# Reading a Helical Binder Against an Acidic, Tryptophan-Marked Surface

An exposed tryptophan stands out at this site, a broad, flat ring on a helix that invites contact from a partner. Around it lie acidic side chains and a few greasy ones, so a binder here must deal with both charge and oil. The target is a polymerase beta nucleotidyltransferase domain-containing protein from Bacteria, and the binder is a 78-residue minibinder. The structures and rankings below all came from computation; nothing was measured in a lab.

Target sequence: MKPLVHAALKVKDRKAIEAAANLLRRDFPVEHVILYGSKATGADDAESDIDLLVLTARPLGWKERNAITDALFDLELEYGVVISTLVVPTREWDEGRYAILPIRDEVDRYGVAA

Starting binder sequence: ESEEEQYKLLMRLMPKYFSNILEDALEDGVSLEEVFEQMERFKPKLKKKFTDPDQVELIDAFMGIMIPFIKYIFKRKR

Co-folded model of the target and the binder:
Amino acid sequence: MKPLVHAALKVKDRKAIEAAANLLRRDFPVEHVILYGSKATGADDAESDIDLLVLTARPLGWKERNAITDALFDLELEYGVVISTLVVPTREWDEGRYAILPIRDEVDRYGVAA
Amino acid sequence: ESEEEQYKLLMRLMPKYFSNILEDALEDGVSLEEVFEQMERFKPKLKKKFTDPDQVELIDAFMGIMIPFIKYIFKRKR
Repeated sequence: MKPLVHAALKVKDRKAIEAAANLLRRDFPVEHVILYGSKATGADDAESDIDLLVLTARPLGWKERNAITDALFDLELEYGVVISTLVVPTREWDEGRYAILPIRDEVDRYGVAA
Repeated sequence: ESEEEQYKLLMRLMPKYFSNILEDALEDGVSLEEVFEQMERFKPKLKKKFTDPDQVELIDAFMGIMIPFIKYIFKRKR
């Protein structure tokens, strides 16, 4: 999986992704943050979201998922970006229903470690 | 950011966050008060970023439209 420093990203997007990943690891039980979607493959345009897979140490309840949304909203406003998240426990990602889904293959092939 | 870029950002962010608010209203164990608190946290942040009077009016109109939908959802949950 390619590290973020080696990804071909606009400066704005890279800074937003770095800030989001740092915030998520600092304030939440987040083990990994992975960029996927068009910004990971380079097929993005000016209206493309930043798509983040957020792998958590445990399942999160509604309040924790909302706190993630609230914290990322501040970054969206600061950097002028739109961030979309998929929040999944690492075990469910590795061993659960996601293992056979198309998004798993996309992340395995094109994912960028943030 | 140009005026056009700010407008496009507002038009992407506002519906996304209101969709999140509606989803929360549908979630079991979430109270009407918690949903309105969420709206009241986002509204001033939006108005701090988007200061053009037409944008502020749009933010207020969107919030006003959402209130009866949220109240209807909670009425049906009982």

The tryptophan is the target's W62. Nearby helices carry the target's N66, D70, F73, D74, E76 and L77, while E47, D49, V81 and V82 line the far end. In the starting model, helix 1 of the binder ran from L9, near the target's V81, to D24, near W62. Helix 2 lay alongside it, with F42, K45 and L46 on the target's F73. Each round below altered the incumbent, the best design so far.

## 1. Positions 9, 24 and 45

The substitutions were L to H at position 9, D to L at position 24 and K to R at position 45. L9 had packed on the target's G80 and V81. D24 had hydrogen-bonded W62 and N66, and K45 had packed on F73 and formed a salt bridge with D74. The new design ranked higher and became the incumbent, carrying all three substitutions. H9 kept its packing and added side-chain hydrogen bonds to the backbone of the target's E76 and V81. L24 packed on W62 and N66, while R45 paired with both D70 and D74. A likely contributor is the stronger charge pairing at position 45, though the three effects cannot be separated.

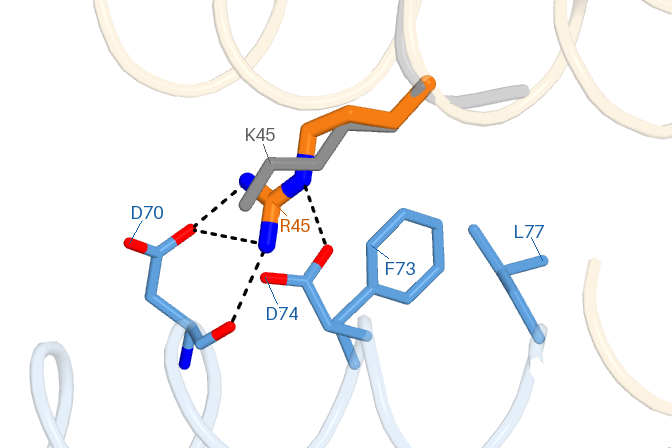
K to R at position 45 near the target's D70, F73, D74 and L77, with the old side chain gray, the new one orange and the target's residues blue. Dashes in these pictures mark polar contacts in a single prediction; the text counts only contacts that most of the models share.

## 2. Positions 12, 42 and 49

Next came R to D at position 12, F to I at position 42 and K to E at position 49. R12 had hydrogen-bonded the backbone of the target's E47 and S48, F42 had packed on D70 and F73, and K49 had hydrogen-bonded the backbone of L77. This combination ranked far lower, and the incumbent stood. D12 retained only a marginal contact with V82, I42 kept F73 alone, and E49 still packed on L77 but lost its hydrogen bond. A negative charge at position 12, close to the target's E47 and D49, probably hurt.

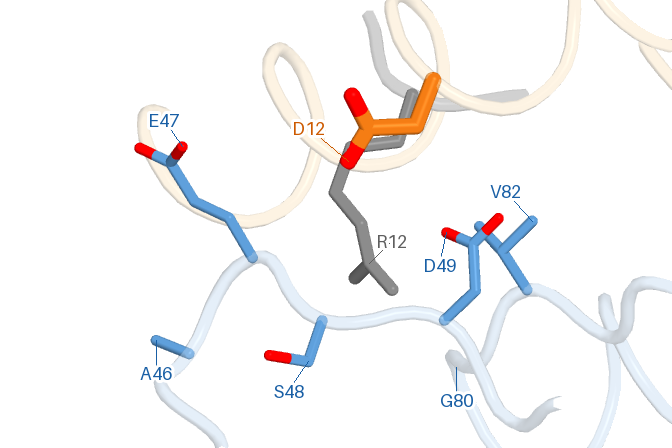
R to D at position 12, with the target's A46, E47, S48, D49, G80 and V82.

## 3. Positions 13 and 46

Two leucines were replaced, L to Q at position 13 and L to I at position 46. L13 had packed on the target's E76 and V82, and L46 on F73. The result ranked far lower than the incumbent, which was retained. Q13 packed on F73 and V82, and I46 stayed on F73, but the whole binder shifted and R12 lost its contacts with E47. Polar Q is probably a poorer match than L for the greasy V82, although the shift makes any single cause uncertain.

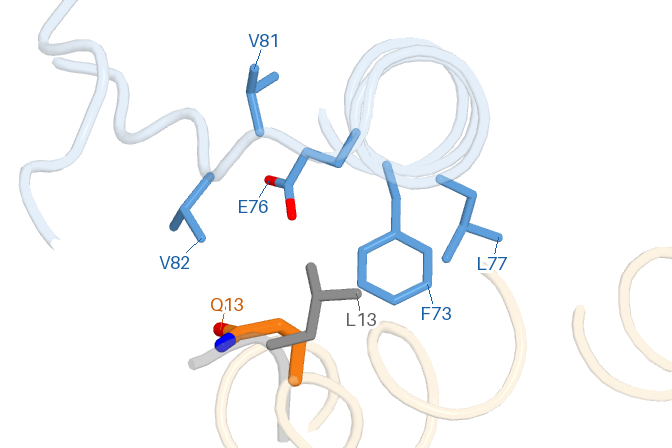
L to Q at position 13, with the target's F73, E76, L77, V81 and V82.

## 4. Positions 13 and 24

This round paired L to Y at position 13 with L to S at position 24. In the incumbent, L13 touched the target's E76 and V82, and L24 packed on W62 and N66. Again the design ranked far lower, so neither substitution was kept. Y13 actually gained contacts, reaching F73 and L77 and hydrogen-bonding the backbone of E76 and V81. Meanwhile H9 lost its own bonds to those same two residues. The larger tyrosine may have displaced its neighbor; S24, which gave up N66, may also have contributed.

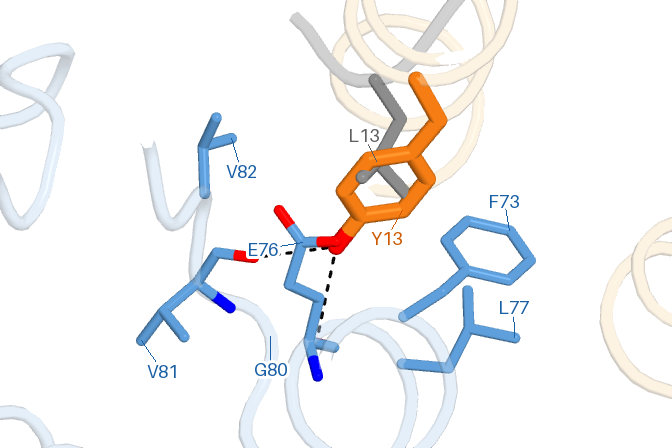
L to Y at position 13, with the target's F73, E76, L77, G80, V81 and V82.

## 5. Positions 16, 30 and 42

The substitutions were K to Y at position 16, V to N at position 30 and F to L at position 42. K16 had formed a salt bridge with the target's E76 and hydrogen-bonded the backbone of I83, V30 had packed on W62, and F42 had packed on D70 and F73. Far lower was the ranking, and the incumbent remained. The model could not place the three new side chains reliably, so there are no contacts from which to explain the result. Losing the positive charge opposite E76 is one plausible factor.

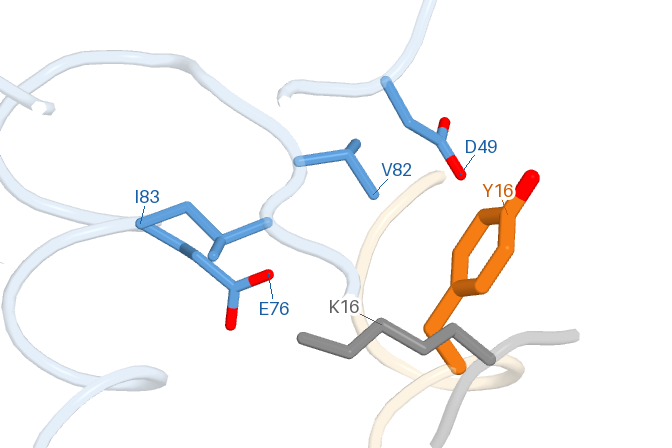
K to Y at position 16, with the target's D49, E76, V82 and I83.

## 6. Positions 9 and 45

Here H became Y at position 9 and R became M at position 45. H9 had hydrogen-bonded the backbone of the target's E76 and V81, and R45 had paired with D70 and D74 while packing on F73. The pair ranked lower, leaving the incumbent in place. Y9 kept both hydrogen bonds and also packed on V82. M45 still packed on F73 and D74 but, being uncharged, could form no salt bridge, which is the likelier source of the drop.

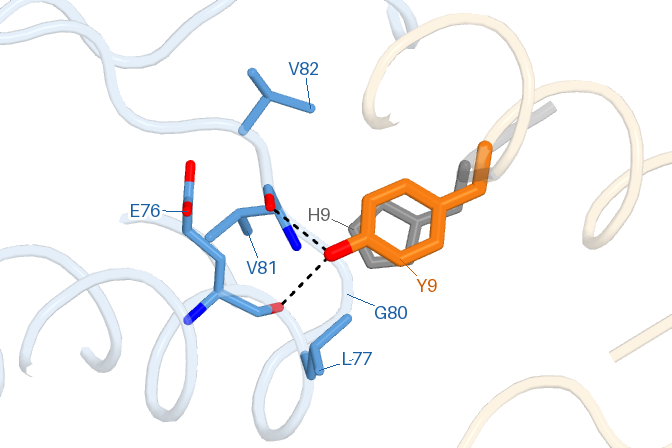
H to Y at position 9, with the target's E76, L77, G80, V81 and V82.

## 7. Positions 12, 13 and 16

Three neighbors on helix 1 changed together: R to H at position 12, L to W at position 13 and K to R at position 16. R12 had held the target's E47 and S48, L13 had packed on E76 and V82, and K16 had paired with E76. The incumbent survived, as this version ranked far lower. H12 gained a hydrogen bond to D49, and R16 gained one to S84 but lost the salt bridge with E76. W13 moved onto F73, and H9 lost its bond to the backbone of E76. Bulky W may crowd this spot, but the three substitutions remain entangled.

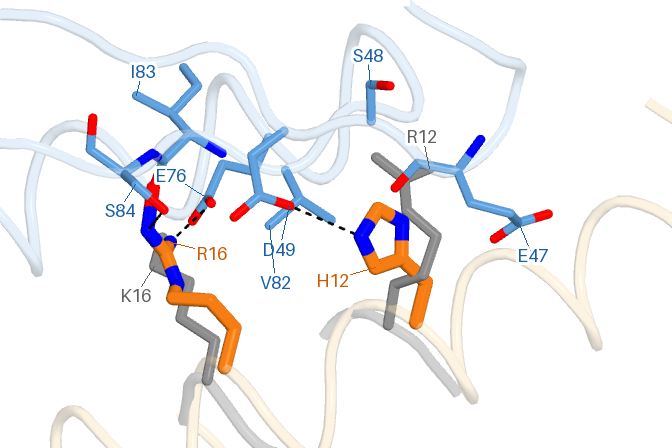
R to H at position 12 and K to R at position 16, with the target's E47, S48, D49, E76, V82, I83 and S84.

## 8. Positions 8, 13 and 45

The round combined K to L at position 8, L to M at position 13 and R to Q at position 45. K8 had only grazed the target's E47, L13 had packed on E76 and V82, and R45 had paired with D70 and D74. It ranked far lower, and none of the three was carried forward. L8 found no steady contact, M13 reached F73 and L77 but left V82, and Q45 retained only a faint contact with D70. Q has no charge to offer the two aspartates, a likely part of the loss.

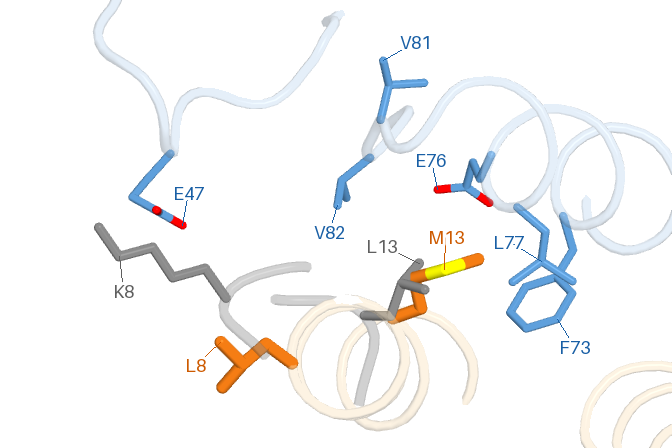
L to M at position 13 and K to L at position 8, with the target's E47, F73, E76, L77, V81 and V82.

## 9. Positions 20 and 42

N was replaced by H at position 20 and F by Y at position 42. N20 had made only slight contact with the target's T69, while F42 had packed on D70 and F73. This design ranked higher and became the new incumbent, with both substitutions carried forward. H20 hydrogen-bonded N66 and packed on T69, and Y42 stayed on F73. Elsewhere, R12 formed a salt bridge with D49 and Q38 hydrogen-bonded D70. The larger, still polar H20 probably helped by reaching N66, but Y42 was never tested apart from it.

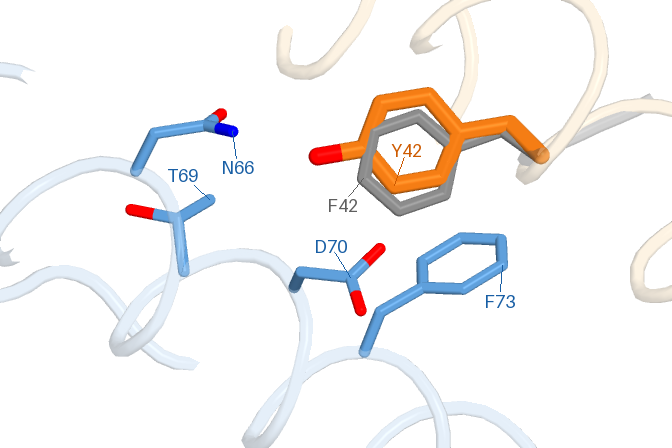
F to Y at position 42, with the target's N66, T69, D70 and F73.

## 10. Positions 16, 38 and 70

The new incumbent was altered by K to N at position 16, Q to L at position 38 and I to V at position 70. K16 had paired with the target's E76, Q38 had hydrogen-bonded N66 and D70, and I70, on helix 3, had no steady target contact. The outcome ranked lower, so the incumbent was unchanged. N16 hydrogen-bonded S84 and the backbone of I83 but lost E76; L38 kept only its packing on N66. An uncharged N cannot replace the salt bridge to E76, a probable cost.

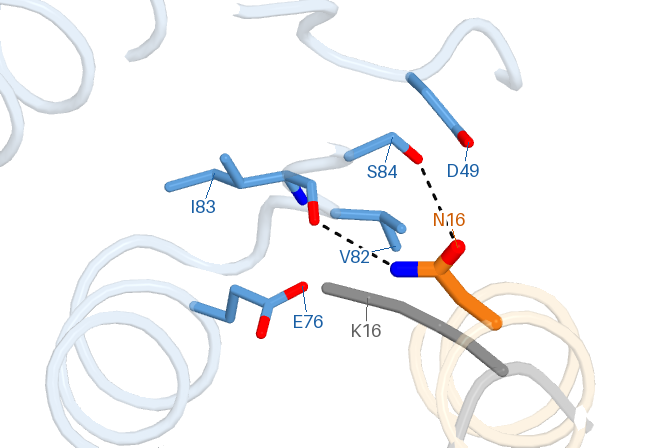
K to N at position 16, with the target's D49, E76, V82, I83 and S84.

## 11. Positions 9 and 34

H to K at position 9 was joined by E to W at position 34. H9 had hydrogen-bonded the backbone of the target's E76 and V81, and E34 had packed on W62. Against the incumbent, which was kept, the pair ranked lower. K9 lost those bonds and sat near the target's K12, while W34 packed on both W62 and N66. Repulsion between the two lysines is a reasonable explanation, and the added aromatic contact evidently did not make up the difference.

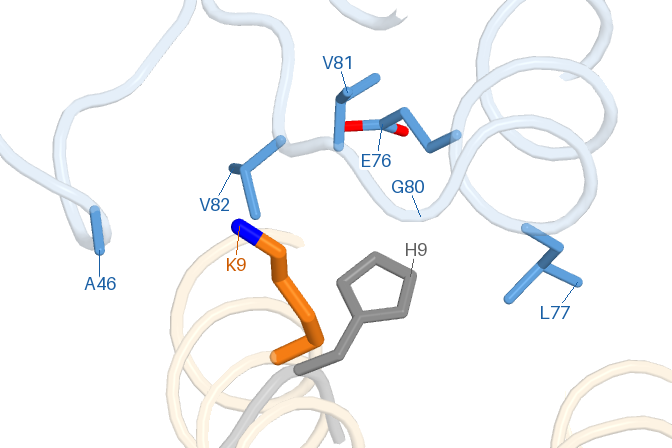
H to K at position 9, with the target's A46, E76, L77, G80, V81 and V82.

## 12. Positions 12, 16 and 42

The substitutions were R to F at position 12, K to R at position 16 and Y to E at position 42. R12 had paired with the target's D49, K16 with E76, and Y42 had packed on F73. Ranking far lower, the design left the incumbent untouched. F12 held only V82, and R16 switched its salt bridge from E76 to D49. E42 lost F73 and came close to D70, where like charges would be expected to repel.

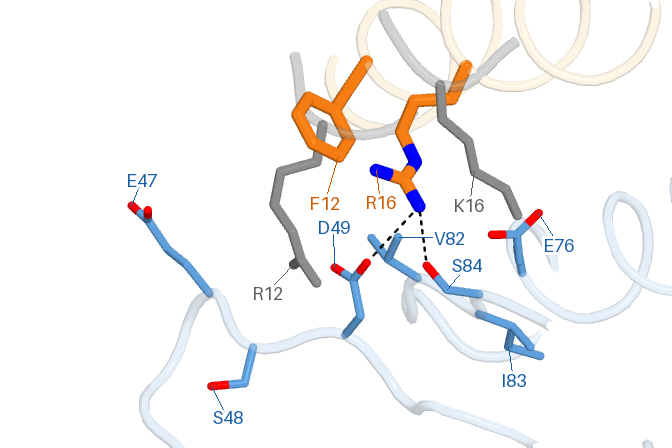
K to R at position 16 and R to F at position 12, with the target's E47, S48, D49, E76, V82, I83 and S84.

## 13. Positions 16 and 30

K to N at position 16 returned, this time with V to P at position 30. K16 had paired with the target's E76 and hydrogen-bonded the backbone of I83; V30 had packed on W62. The design ranked lower, and the incumbent held. N16 packed on V82 and hydrogen-bonded S84, losing both earlier partners, whereas P30 stayed on W62. The missing charge opposite E76 again offers the simplest explanation.

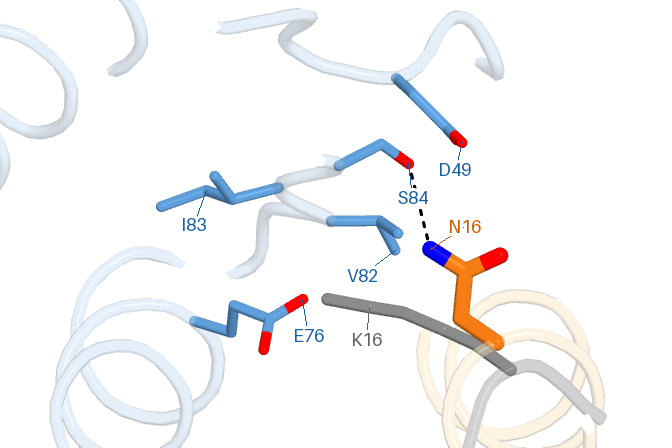
K to N at position 16, alongside V to P at position 30, with the target's D49, E76, V82, I83 and S84.

## 14. Positions 12, 20 and 24

R to Q at position 12, H to F at position 20 and L to F at position 24 were made together. R12 had paired with the target's D49 and held the backbone of E47 and S48, H20 had hydrogen-bonded N66, and L24 had packed on W62 and N66. Once more the ranking was lower and the incumbent stayed. Q12 kept E47 but lost D49, F20 packed on N66 without a hydrogen bond, and F24 matched the contacts of L24. Loss of charge at position 12 probably mattered, with F20 a possible accomplice.

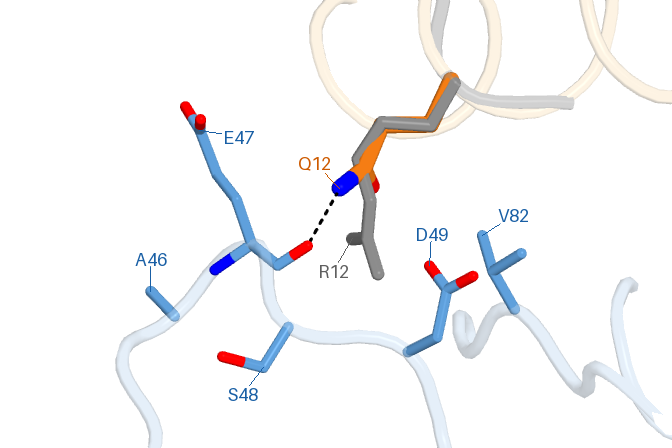
R to Q at position 12, with the target's A46, E47, S48, D49 and V82.

## 15. Positions 24 and 49

L gave way to Q at position 24 and K to R at position 49. L24 had packed on the target's W62 and N66, and K49 had packed on L77 and hydrogen-bonded its backbone. The design ranked lower, so the incumbent remained. Yet both new side chains reproduced the old contacts, and the main loss was Q38's hydrogen bond to D70. The contacts do not clearly explain the result; polar Q against W62's greasy ring is only a possibility.

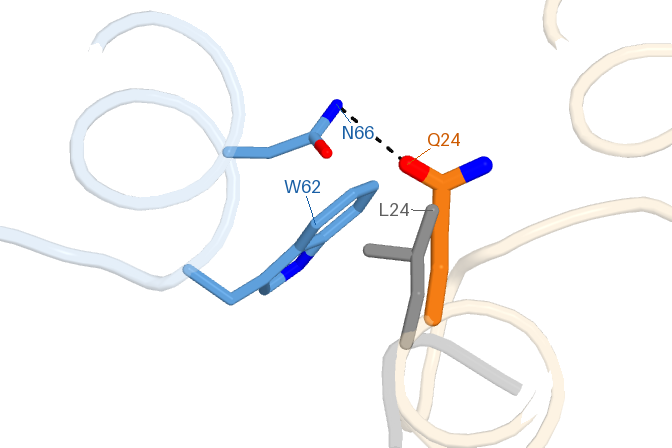
L to Q at position 24, with the target's W62 and N66.

## 16. Positions 12, 28 and 49

This set was R to I at position 12, D to N at position 28 and K to E at position 49. R12 had paired with the target's D49, D28 had lightly touched W62, and K49 had hydrogen-bonded the backbone of L77. The incumbent was retained, for the new design ranked far lower. I12 kept only V82, N28 behaved like D28, and E49 lost its hydrogen bond. The likeliest reason is that greasy I12 could not answer the acidic E47 and D49.

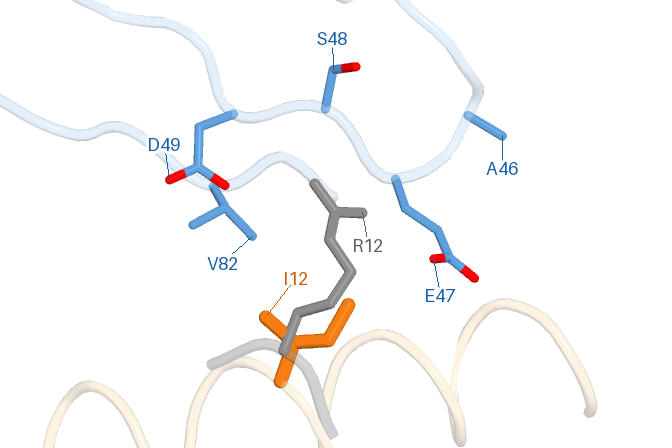
R to I at position 12, with the target's A46, E47, S48, D49 and V82.

## 17. Positions 30 and 38

V to P at position 30 was combined with Q to A at position 38. V30 had packed on the target's W62, and Q38 had hydrogen-bonded N66 and D70. The two designs ranked about level, and the incumbent was kept. P30 still packed on W62, while the short A38 hardly met N66. Q38's hydrogen bonds may therefore add little, unless a gain elsewhere hid their loss.

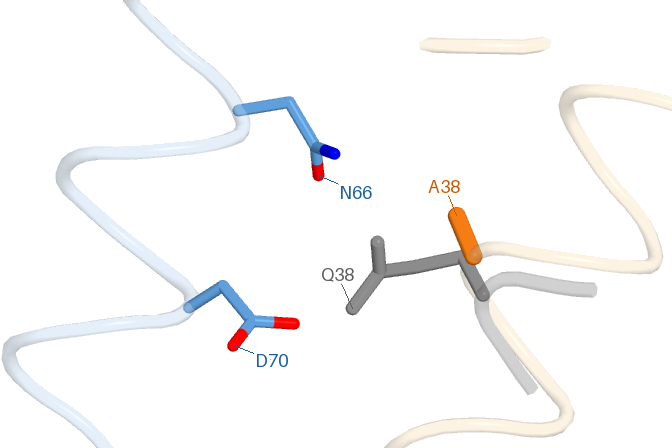
Q to A at position 38, with the target's N66 and D70.

## 18. Positions 17 and 45

The substitutions were Y to H at position 17 and R to K at position 45. Y17 had packed on the target's T69, F73 and E76 and hydrogen-bonded E76, while R45 had paired with D70 and D74. The design ranked lower, and the incumbent stood. H17 kept F73 and the hydrogen bond but lost T69; K45 kept F73 and D74 but lost D70. Giving up one of two charge pairs probably contributed, as may the smaller ring at position 17.

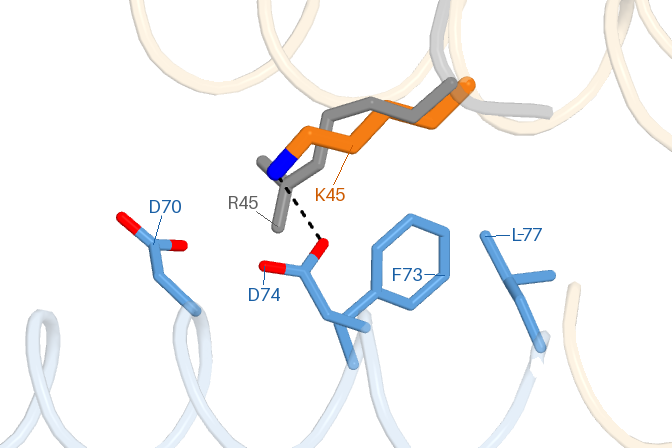
R to K at position 45, with the target's D70, F73, D74 and L77.

## The best design

The best design was the incumbent from round 9. It differs from the start by H9, H20, L24, Y42 and R45, and it ranked far higher than the start.

Final binder sequence: ESEEEQYKHLMRLMPKYFSHILELALEDGVSLEEVFEQMERYKPRLKKKFTDPDQVELIDAFMGIMIPFIKYIFKRKR

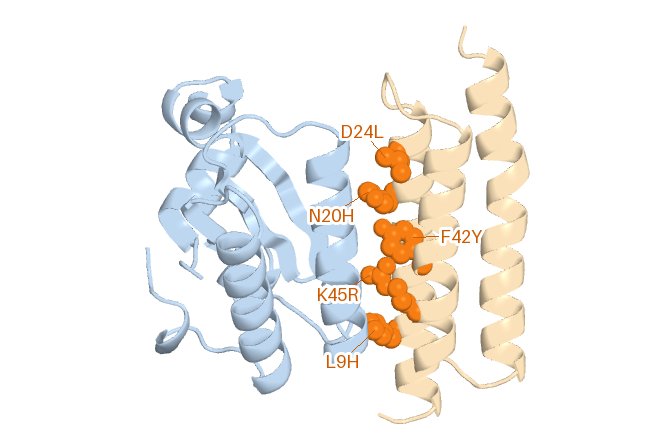
The whole final complex, with the target pale blue, the binder pale orange and the side chains that differ from the start shown as orange spheres.

## What this target wants from a binder

The predictions favor positive charge where the target is acidic. R12 suits E47 and D49, K16 suits E76, and R45 suits D70 and D74. Every replacement tried at positions 12 and 16 ranked lower, as did M, Q and K in place of R45, though always alongside other substitutions. Even K16 to R fared poorly, so position matters as well as charge.

Between these charges, the predictions favor a compact greasy side chain at position 13, where Q, Y, W and M all appeared in designs that ranked far lower. L24 looks best against W62 and N66, with S, F and Q all in lower-ranked designs. An aromatic at position 42 suits F73, whereas I, L and E did not hold up. H9 and H20 add hydrogen bonds that their tested replacements mostly lost, and K49 does the same at the backbone of L77. Positions 30 and 38 seem more tolerant, since P30 with A38 ranked level.

What to avoid is negative charge near the target's aspartates and glutamates, extra bulk at position 13, and the assumption that more contacts mean a better design. Because no substitution was tested alone, these remain patterns in predictions, and whether the final design binds is unknown.